# Mutations at the interface of a minibinder with a Xanthomonas ASCH domain-containing protein

The surface covered by the binder combined a glycine-containing loop, a short strand and neighbouring helices of the target, an ASCH domain-containing protein from Xanthomonas. The 88-residue minibinder met this mixture of exposed backbone, nonpolar side chains and charges mainly with its own strands.

Target sequence: MPDTTSPVYAVGQLWRCRGRTATETPLLLINQIDVHPHGGQILHVSISDIQVRHAGLPDGILDALPHIPVIAQTLERSAAEHVGNAAPNQDYLPGYAEWKAAFDAGNAGSFGIAVAEILQIVEGQLAKRDQLPN

Starting binder sequence: MDETMKRVIELARKVAKEEDLNMPITIAGSDLFIFLAKKDSYDGNFPIMIEYSYDPEKNKNYYNFSNSNEEDKKKYADVRKEFERIVR

In silico complex, binder last:
């Protein structure tokens, strides 16, 4: 007798979640769903409505991450709520291609930490970067 | 994709295979982020974290290699040098 307590995720769903502050409410779009060989779903999301600091950009802000592979735990830890539907955003495809190559090699990975933590880690990496010589 | 970015991804795959790590990867515009993680771990501990980008207008590369803890920083010091040879 199957017993499910989790939401049913589908391509095209939009989910609003908690960010790093009370006013940061990231929007997740599920672009694609893959199934890990061990049975879990991998949700390939775009994350928008964010303000990740990025000194290399003209505005100093990275306002979207086109492709982040996550599991349901990321959405659960972020208090995500289903708020609508939209067509998949094709901007995820370059990152997905690299993820897929790792998946085919048996090394695919996904995040299970909250969206806020993902944003903090990405911002931290950008803040620590070295400019390399020509 | 810039040729150096390809080489960074290739080395990261090799390291992930050798160390039996998963490779969450994302690309945002010109920025590559790679977060090598222990399999079956979702605790935010990444043995190796890499950011790389190339700005063609300025002809400049940007790079970061970091670790979530000091044990992994010591363990992967030689791996760090391999990545530096590719990006420098």
């Amino acid at each position: 007798m199957p017993d499910t307590t989790s939401p049913v995720y589908a391509v095209g769903q939009l989910w609003r979640c908690r960010g790093r502050t009370a006013t940061e409410t990231p929007l997740l779009l599920i672009n694609q769903i893959d199934v890990h060989p061990h049975g879990g779903q991998i949700l390939h999301v775009s994350i928008s409505d964010i303000q990740v600091r990025h000194a290399g950009l003209p505005d100093g802000i990275l306002d979207a991450l086109p492709h982040i592979p996550v599991i349901a735990q990321t959405l659960e830890r972020s208090a995500a709520e289903h708020v609508g539907n939209a067509a998949p955003n094709q901007d995820y495809l370059p990152g997905y291609a690299e993820w897929k190559a790792a998946f085919d090699a048996g090394n695919a990975g996904s995040f299970g930490i909250a969206v806020a933590e993902i944003l903090q880690i990405v911002e931290g990496q950008l803040a620590k970067r070295d400019q390399l010589p020509n | 994709m810039d040729e150096t970015m390809k080489r960074v991804i290739e080395l990261a795959r090799k390291v992930a295979k050798e160390e039996d790590l998963n490779m969450p990867i994302t690309i945002a515009g010109s920025d590559l982020f790679i977060f090598l993680a222990k399999k079956d771990s979702y605790d935010g501990n990444f043995p190796i974290m890499i950011e790389y980008s190339y700005d063609p207008e300025k002809n400049k590369n940007y790079y970061n290699f970091s670790n979530s803890n000091e044990e992994d920083k010591k363990k992967y010091a030689d791996v760090r040098k391999e990545f530096e040879r590719i990006v420098r």

All structures and binding effects described here were predicted by computation, and none was measured experimentally. Each variant was made from, and compared with, the best design so far, called the template. Mutated residues belong to the binder, and the residues they contact belong to the target.

## F33N and D43Y

Phe33, on the binder's second strand, rested against Val122, Gln125 and Leu126, while Asp43, in a loop, grazed Ile113. Mutating both made the modelled interaction much weaker. Tyr43 packed against Ile113, but Asn33 kept only a marginal contact with Gln125. Asparagine may have been too short and polar to cover Val122, although the tyrosine could also have been responsible.

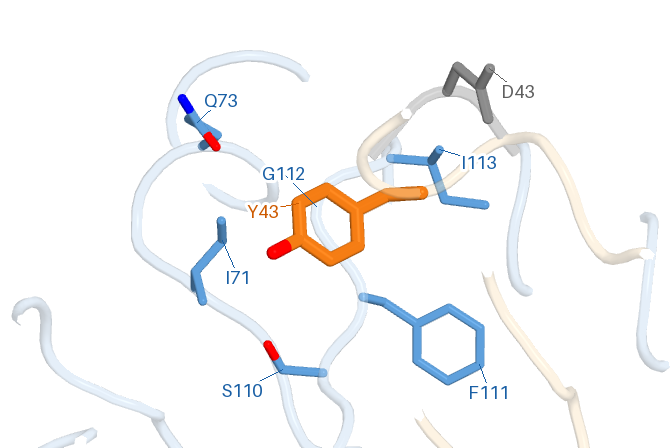
D43Y near Ile113 and Phe111, with the old side chain in gray, the new one in orange and target residues in blue. Each close-up shows one of several predicted models, with close polar atoms joined by dashes; the text goes by what most predictions agree on, which may be fewer bonds.

## A28Q

Ala28, on the first strand, lay at the edge of contact with Leu65 and Pro66. Predicted affinity decreased with glutamine, even though it packed against both and hydrogen-bonded to the backbone of His67. Confining a long polar side chain there may have cost more than these contacts returned.

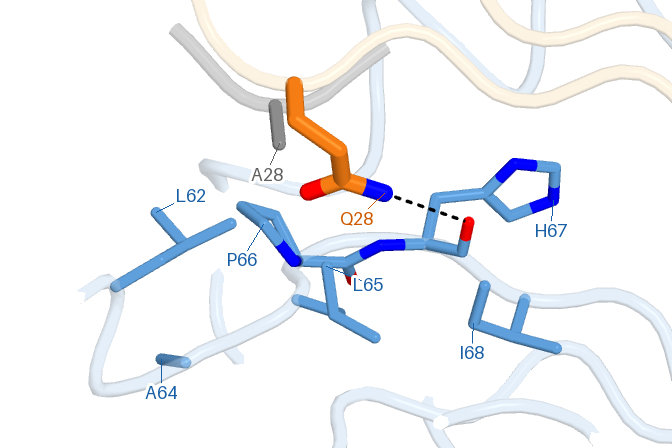
A28Q beside Leu65, Pro66 and His67.

## A16T

In the first helix, Ala16 only brushed Asn107. Threonine left predicted affinity about the same. It sat more closely against Asn107, but this small addition apparently mattered little, and the starting design remained the template.

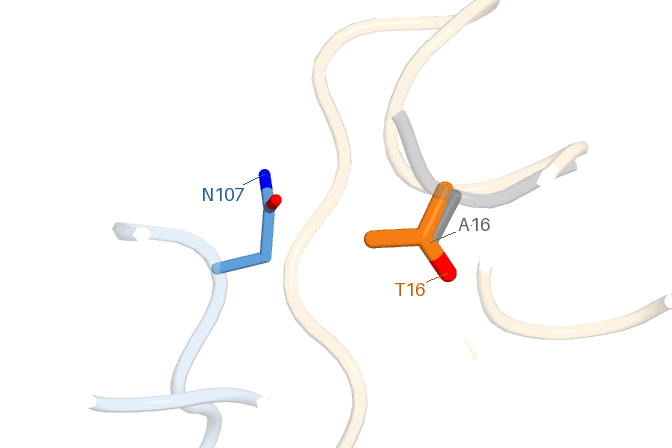
A16T beside Asn107.

## A37Q

Ala37, on the second strand, had no consistent contact with the target. With glutamine, the modelled interaction became stronger. Gln37 hydrogen-bonded to the backbone of Ser110, suggesting that its length let the amide reach a polar partner inaccessible to alanine. This variant became the template.

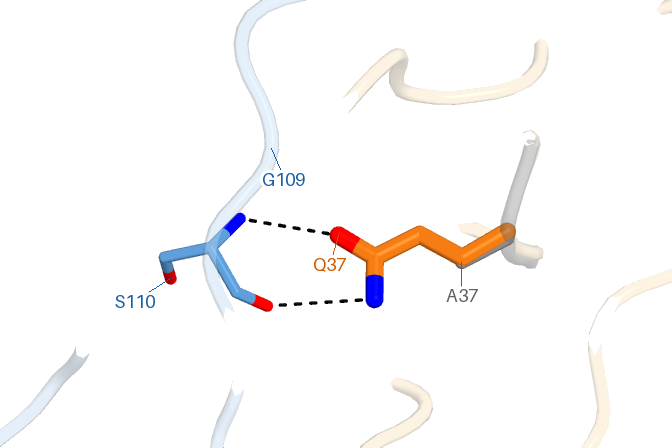
A37Q beside Gly109 and Ser110.

## P24I and E51M

Pro24, on the first strand, lay against Gly109, Ser110 and Phe111. Glu51, on the third, touched Leu126 and formed a salt bridge with Arg129. The double mutation increased predicted affinity, and both changes were carried forward.

Ile24 kept proline's contacts and added Pro69, while binder Met23 gained a backbone hydrogen bond with Gly109. Met51 lay against Arg129, which lost its salt bridges to both position 51 and binder Asp31. Better nonpolar coverage and a more regular strand, freed of proline's ring, could explain the gain, but neither mutation was tested alone.

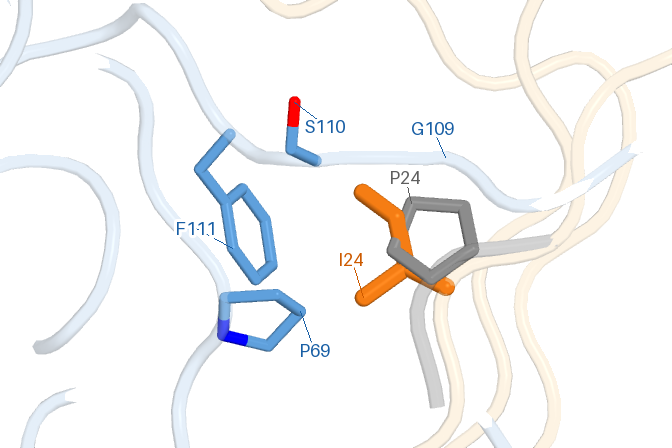
P24I among Pro69, Gly109, Ser110 and Phe111.

## M23L and N67V

Met23 paired its backbone with Asn107 and Gly109, whereas Asn67, in a loop, had no lasting target contact. The modelled interaction was essentially unchanged in this variant. Leu23 added contact with Ala102 and kept the pairing, as expected for bonds made by the main chain. Val67 remained out of contact.

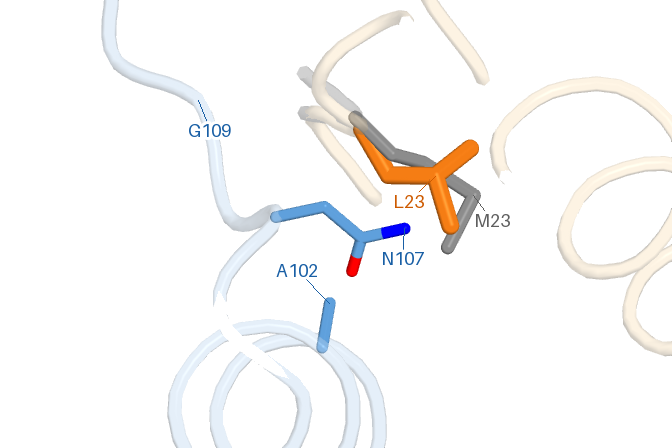
M23L near Ala102, Asn107 and Gly109.

## I24V

The template's Ile24 covered Pro69, Gly109, Ser110 and Phe111. Shortening it to valine had little effect on predicted affinity. Val24 reached the same residues, so the smaller branched side chain seemed sufficient.

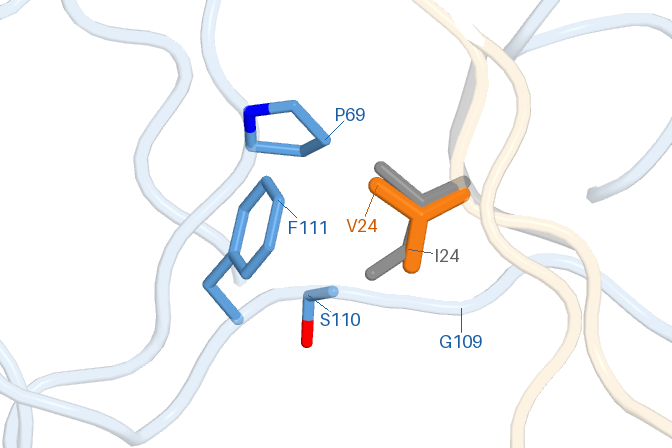
I24V among Pro69, Gly109, Ser110 and Phe111.

## Y42D

The loop residue Tyr42 leaned on Ile71 and Gly112, and its backbone hydrogen-bonded to Arg77. Predicted affinity held steady with aspartate. Those contacts gave way to a salt bridge with Arg77, which may have compensated for their loss.

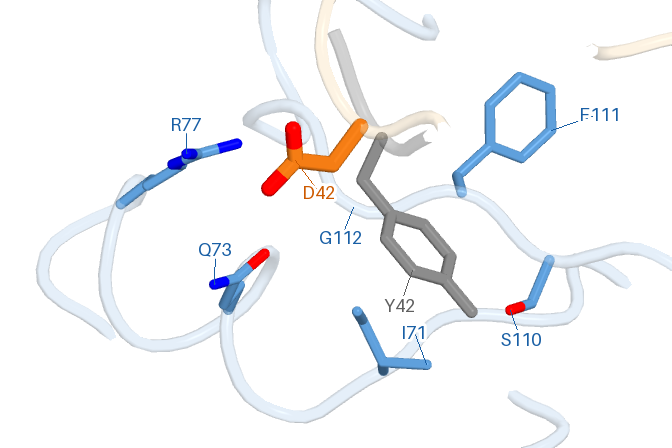
Y42D near Ile71, Arg77 and Gly112.

## M49A

On the third strand, Met49 made only glancing contact with Ile121 and Gln125. Truncation to alanine left the modelled interaction much as it was. Ala49 still grazed Gln125, and the methionine had probably contributed little to the interface.

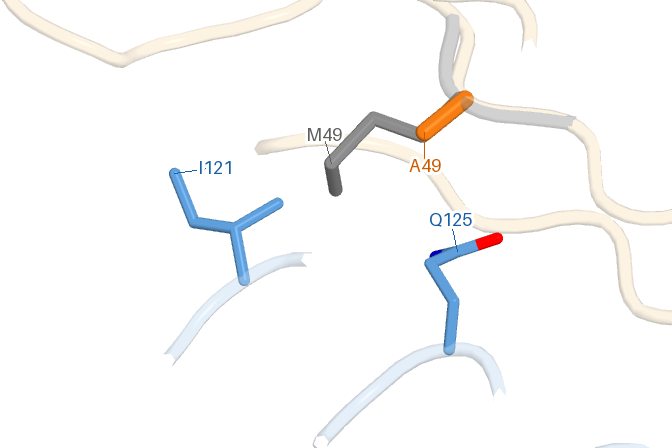
M49A near Ile121 and Gln125.

## T26V

Thr26, on the first strand, touched Ile68 and hydrogen-bonded to the backbone of His67. Valine, similar in shape but lacking the hydroxyl, produced no clear change in predicted affinity. It kept the Ile68 contact and lost the hydrogen bond, which therefore appeared dispensable.

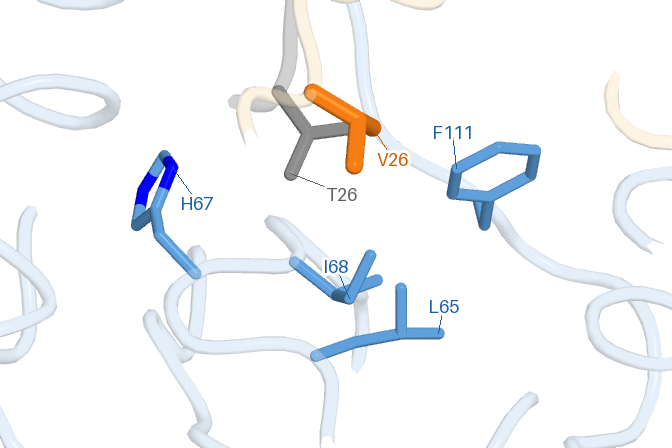
T26V beside His67 and Ile68.

## K60Q

Lys60, on the fourth strand, just reached the target's terminal Asn134. The modelled interaction was about as strong with glutamine. Gln60 packed against Gln131 and hydrogen-bonded to it and to the backbone of Leu132. Such bonds may have gained little on a tail where water could compete.

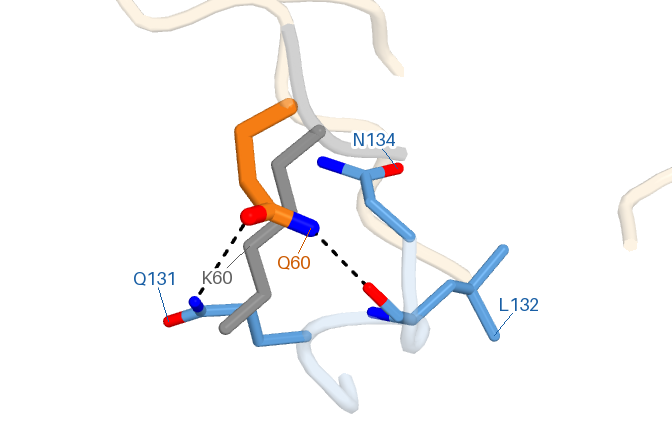
K60Q near Gln131, Leu132 and Asn134.

## F33L and Y42F

Phe33 spanned Val122, Gln125 and Leu126, and Tyr42 contacted Ile71, Gly112 and Arg77. Together, these mutations made little difference to predicted affinity. Phe42 kept Ile71 and Gly112 but lost the bond to Arg77. Leu33 retained only Val122, while binder Asp31 met Leu126 and binder Phe35 and Met49 met Gln125, perhaps making up for the missing ring.

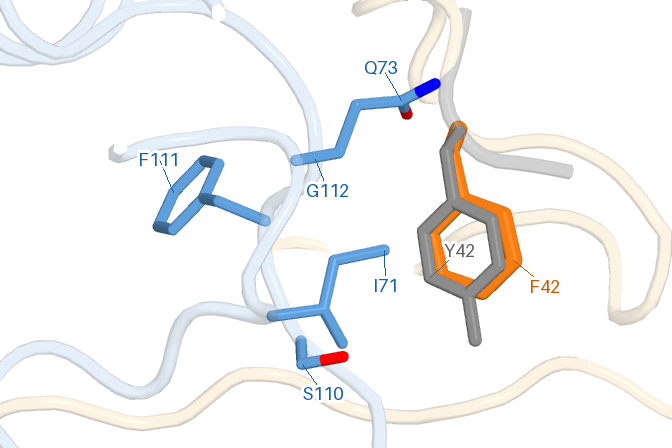
Y42F near Ile71 and Gly112.

## F33M

Here Phe33 alone was replaced, at its site on Val122, Gln125 and Leu126. The modelled interaction stayed at a similar strength. Met33 covered Val122 and Leu126, and binder Phe35 again reached Gln125. An aromatic ring thus seemed unnecessary at position 33.

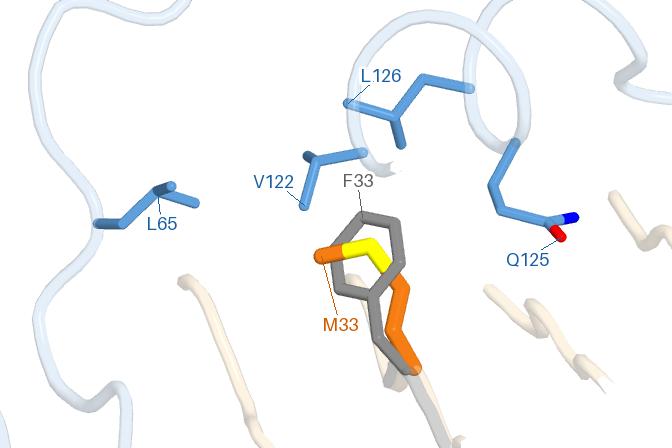
F33M beside Val122, Gln125 and Leu126.

## I24T and F35H

Ile24 lay between Pro69 and the Gly109–Phe111 loop segment, while Phe35, on the second strand, rested on Phe111 and Ile121. Making both more polar left predicted affinity roughly level. Thr24 still touched Pro69 and hydrogen-bonded to the backbones of Gly109 and Ser110. His35 kept Phe111, lost Ile121 and bonded to Gln125, which lost its bonds to binder Asn64 and Ser66. Gains and losses may have cancelled.

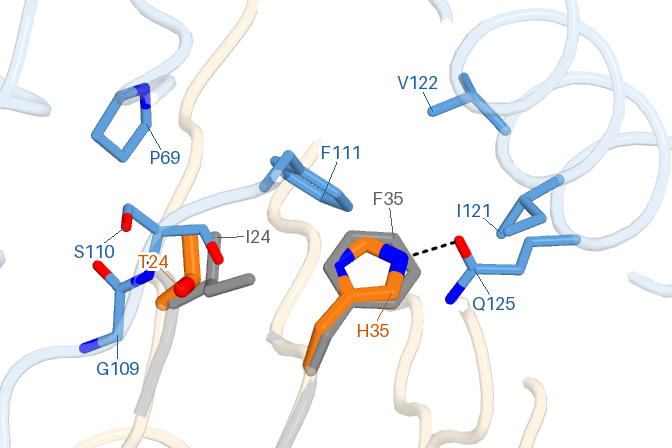
I24T and F35H with Pro69, Gly109, Ser110, Phe111, Ile121 and Gln125.

## R13K and T26I

Arg13, in the first helix, held Glu98 by a salt bridge and a hydrogen bond to its backbone. Thr26 contacted His67 and Ile68. The modelled interaction neither strengthened nor weakened appreciably. Both residues' hydrogen bonds disappeared, but Lys13 kept the salt bridge and Ile26 packed against Ile68 and Phe111, so charge and packing may have sufficed.

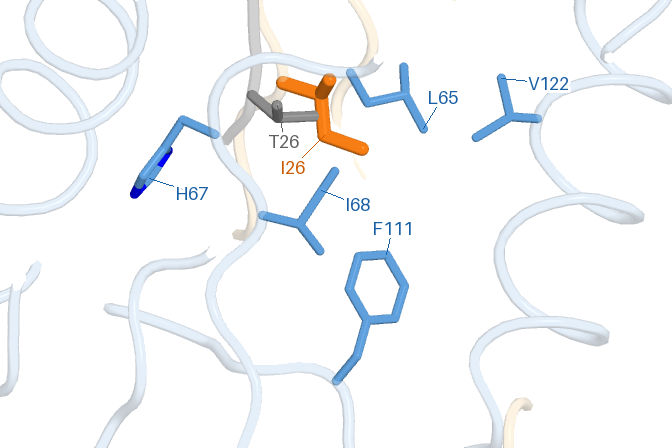
T26I near His67, Ile68 and Phe111.

## M51H and R88Q

Met51 lay along Arg129, and the binder's terminal Arg88 skimmed Pro133. Predicted affinity was comparable after both were changed. His51 touched Leu126 as well as Arg129, while Gln88 made no stable contact. Histidine apparently offered an adequate substitute for methionine's packing surface.

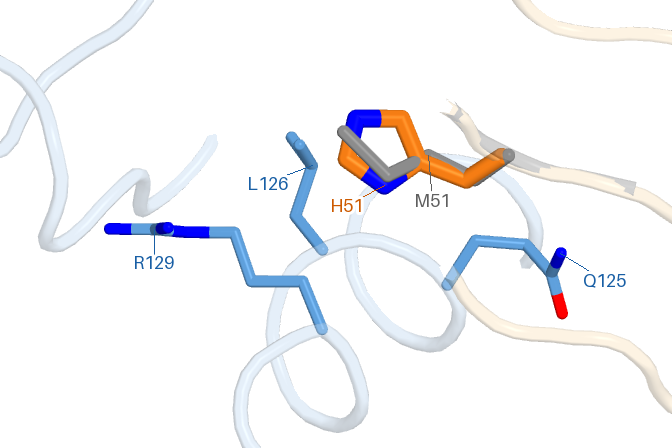
M51H beside Leu126 and Arg129.

## N22W and F33Q

Asn22, on the first strand, ran alongside Asn107, Ala108 and Gly109, and Phe33 covered Val122, Gln125 and Leu126. This pair also left the modelled interaction largely unaltered. Trp22 found no new partners despite its bulk, and Gln33 touched only Val122. Its tolerance of glutamine suggested that position 33 depended more on reach than on being strictly nonpolar.

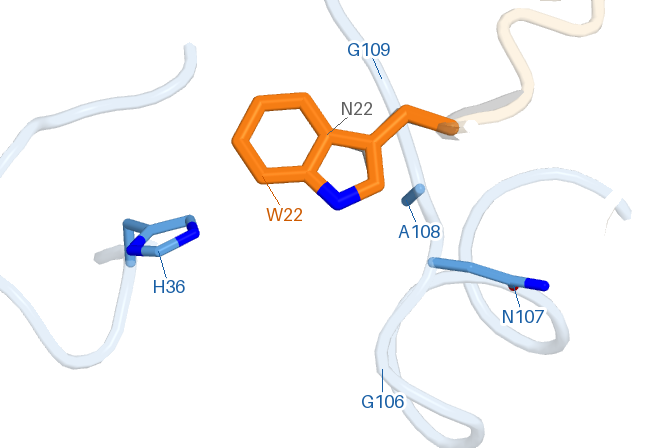
N22W beside Asn107, Ala108 and Gly109.

## The final design

The best design carried A37Q, P24I and E51M. Its predicted affinity was much higher than that of the starting binder, and its interface was modelled with confidence.

Final binder sequence: MDETMKRVIELARKVAKEEDLNMIITIAGSDLFIFLQKKDSYDGNFPIMIMYSYDPEKNKNYYNFSNSNEEDKKKYADVRKEFERIVR

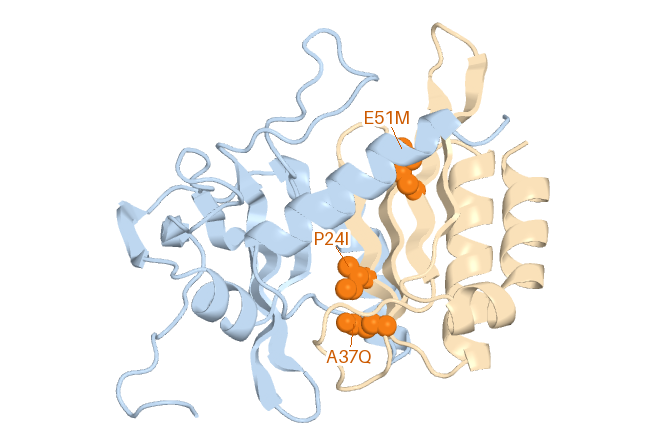
The final complex, with the target in pale blue, the binder in pale orange and side chains that differ from the start as orange spheres.

## What the predictions favored

The predictions favored a binder fitted closely to the target's Asn107–Phe111 loop. This meant backbone pairing at binder position 23, a glutamine at 37 reaching the backbone of Ser110, and a branched residue at 24 touching Pro69 and Phe111. Isoleucine, valine and threonine all served at 24, whereas proline was replaced in an improving pair.

Elsewhere in the binder, the models accepted arginine or lysine at 13 opposite Glu98, threonine, valine or isoleucine at 26 against Ile68, and a ring at 35 against Phe111. Position 33 tolerated varied side chains that reached Val122. Methionine or histidine suited position 51, with no need for a salt bridge to Arg129.

The changes to avoid were glutamine in place of the small Ala28 and the combination of Asn33 with Tyr43. Extra contacts at binder positions 16 and 60 brought no predicted benefit, so a new contact was not in itself evidence of a better design.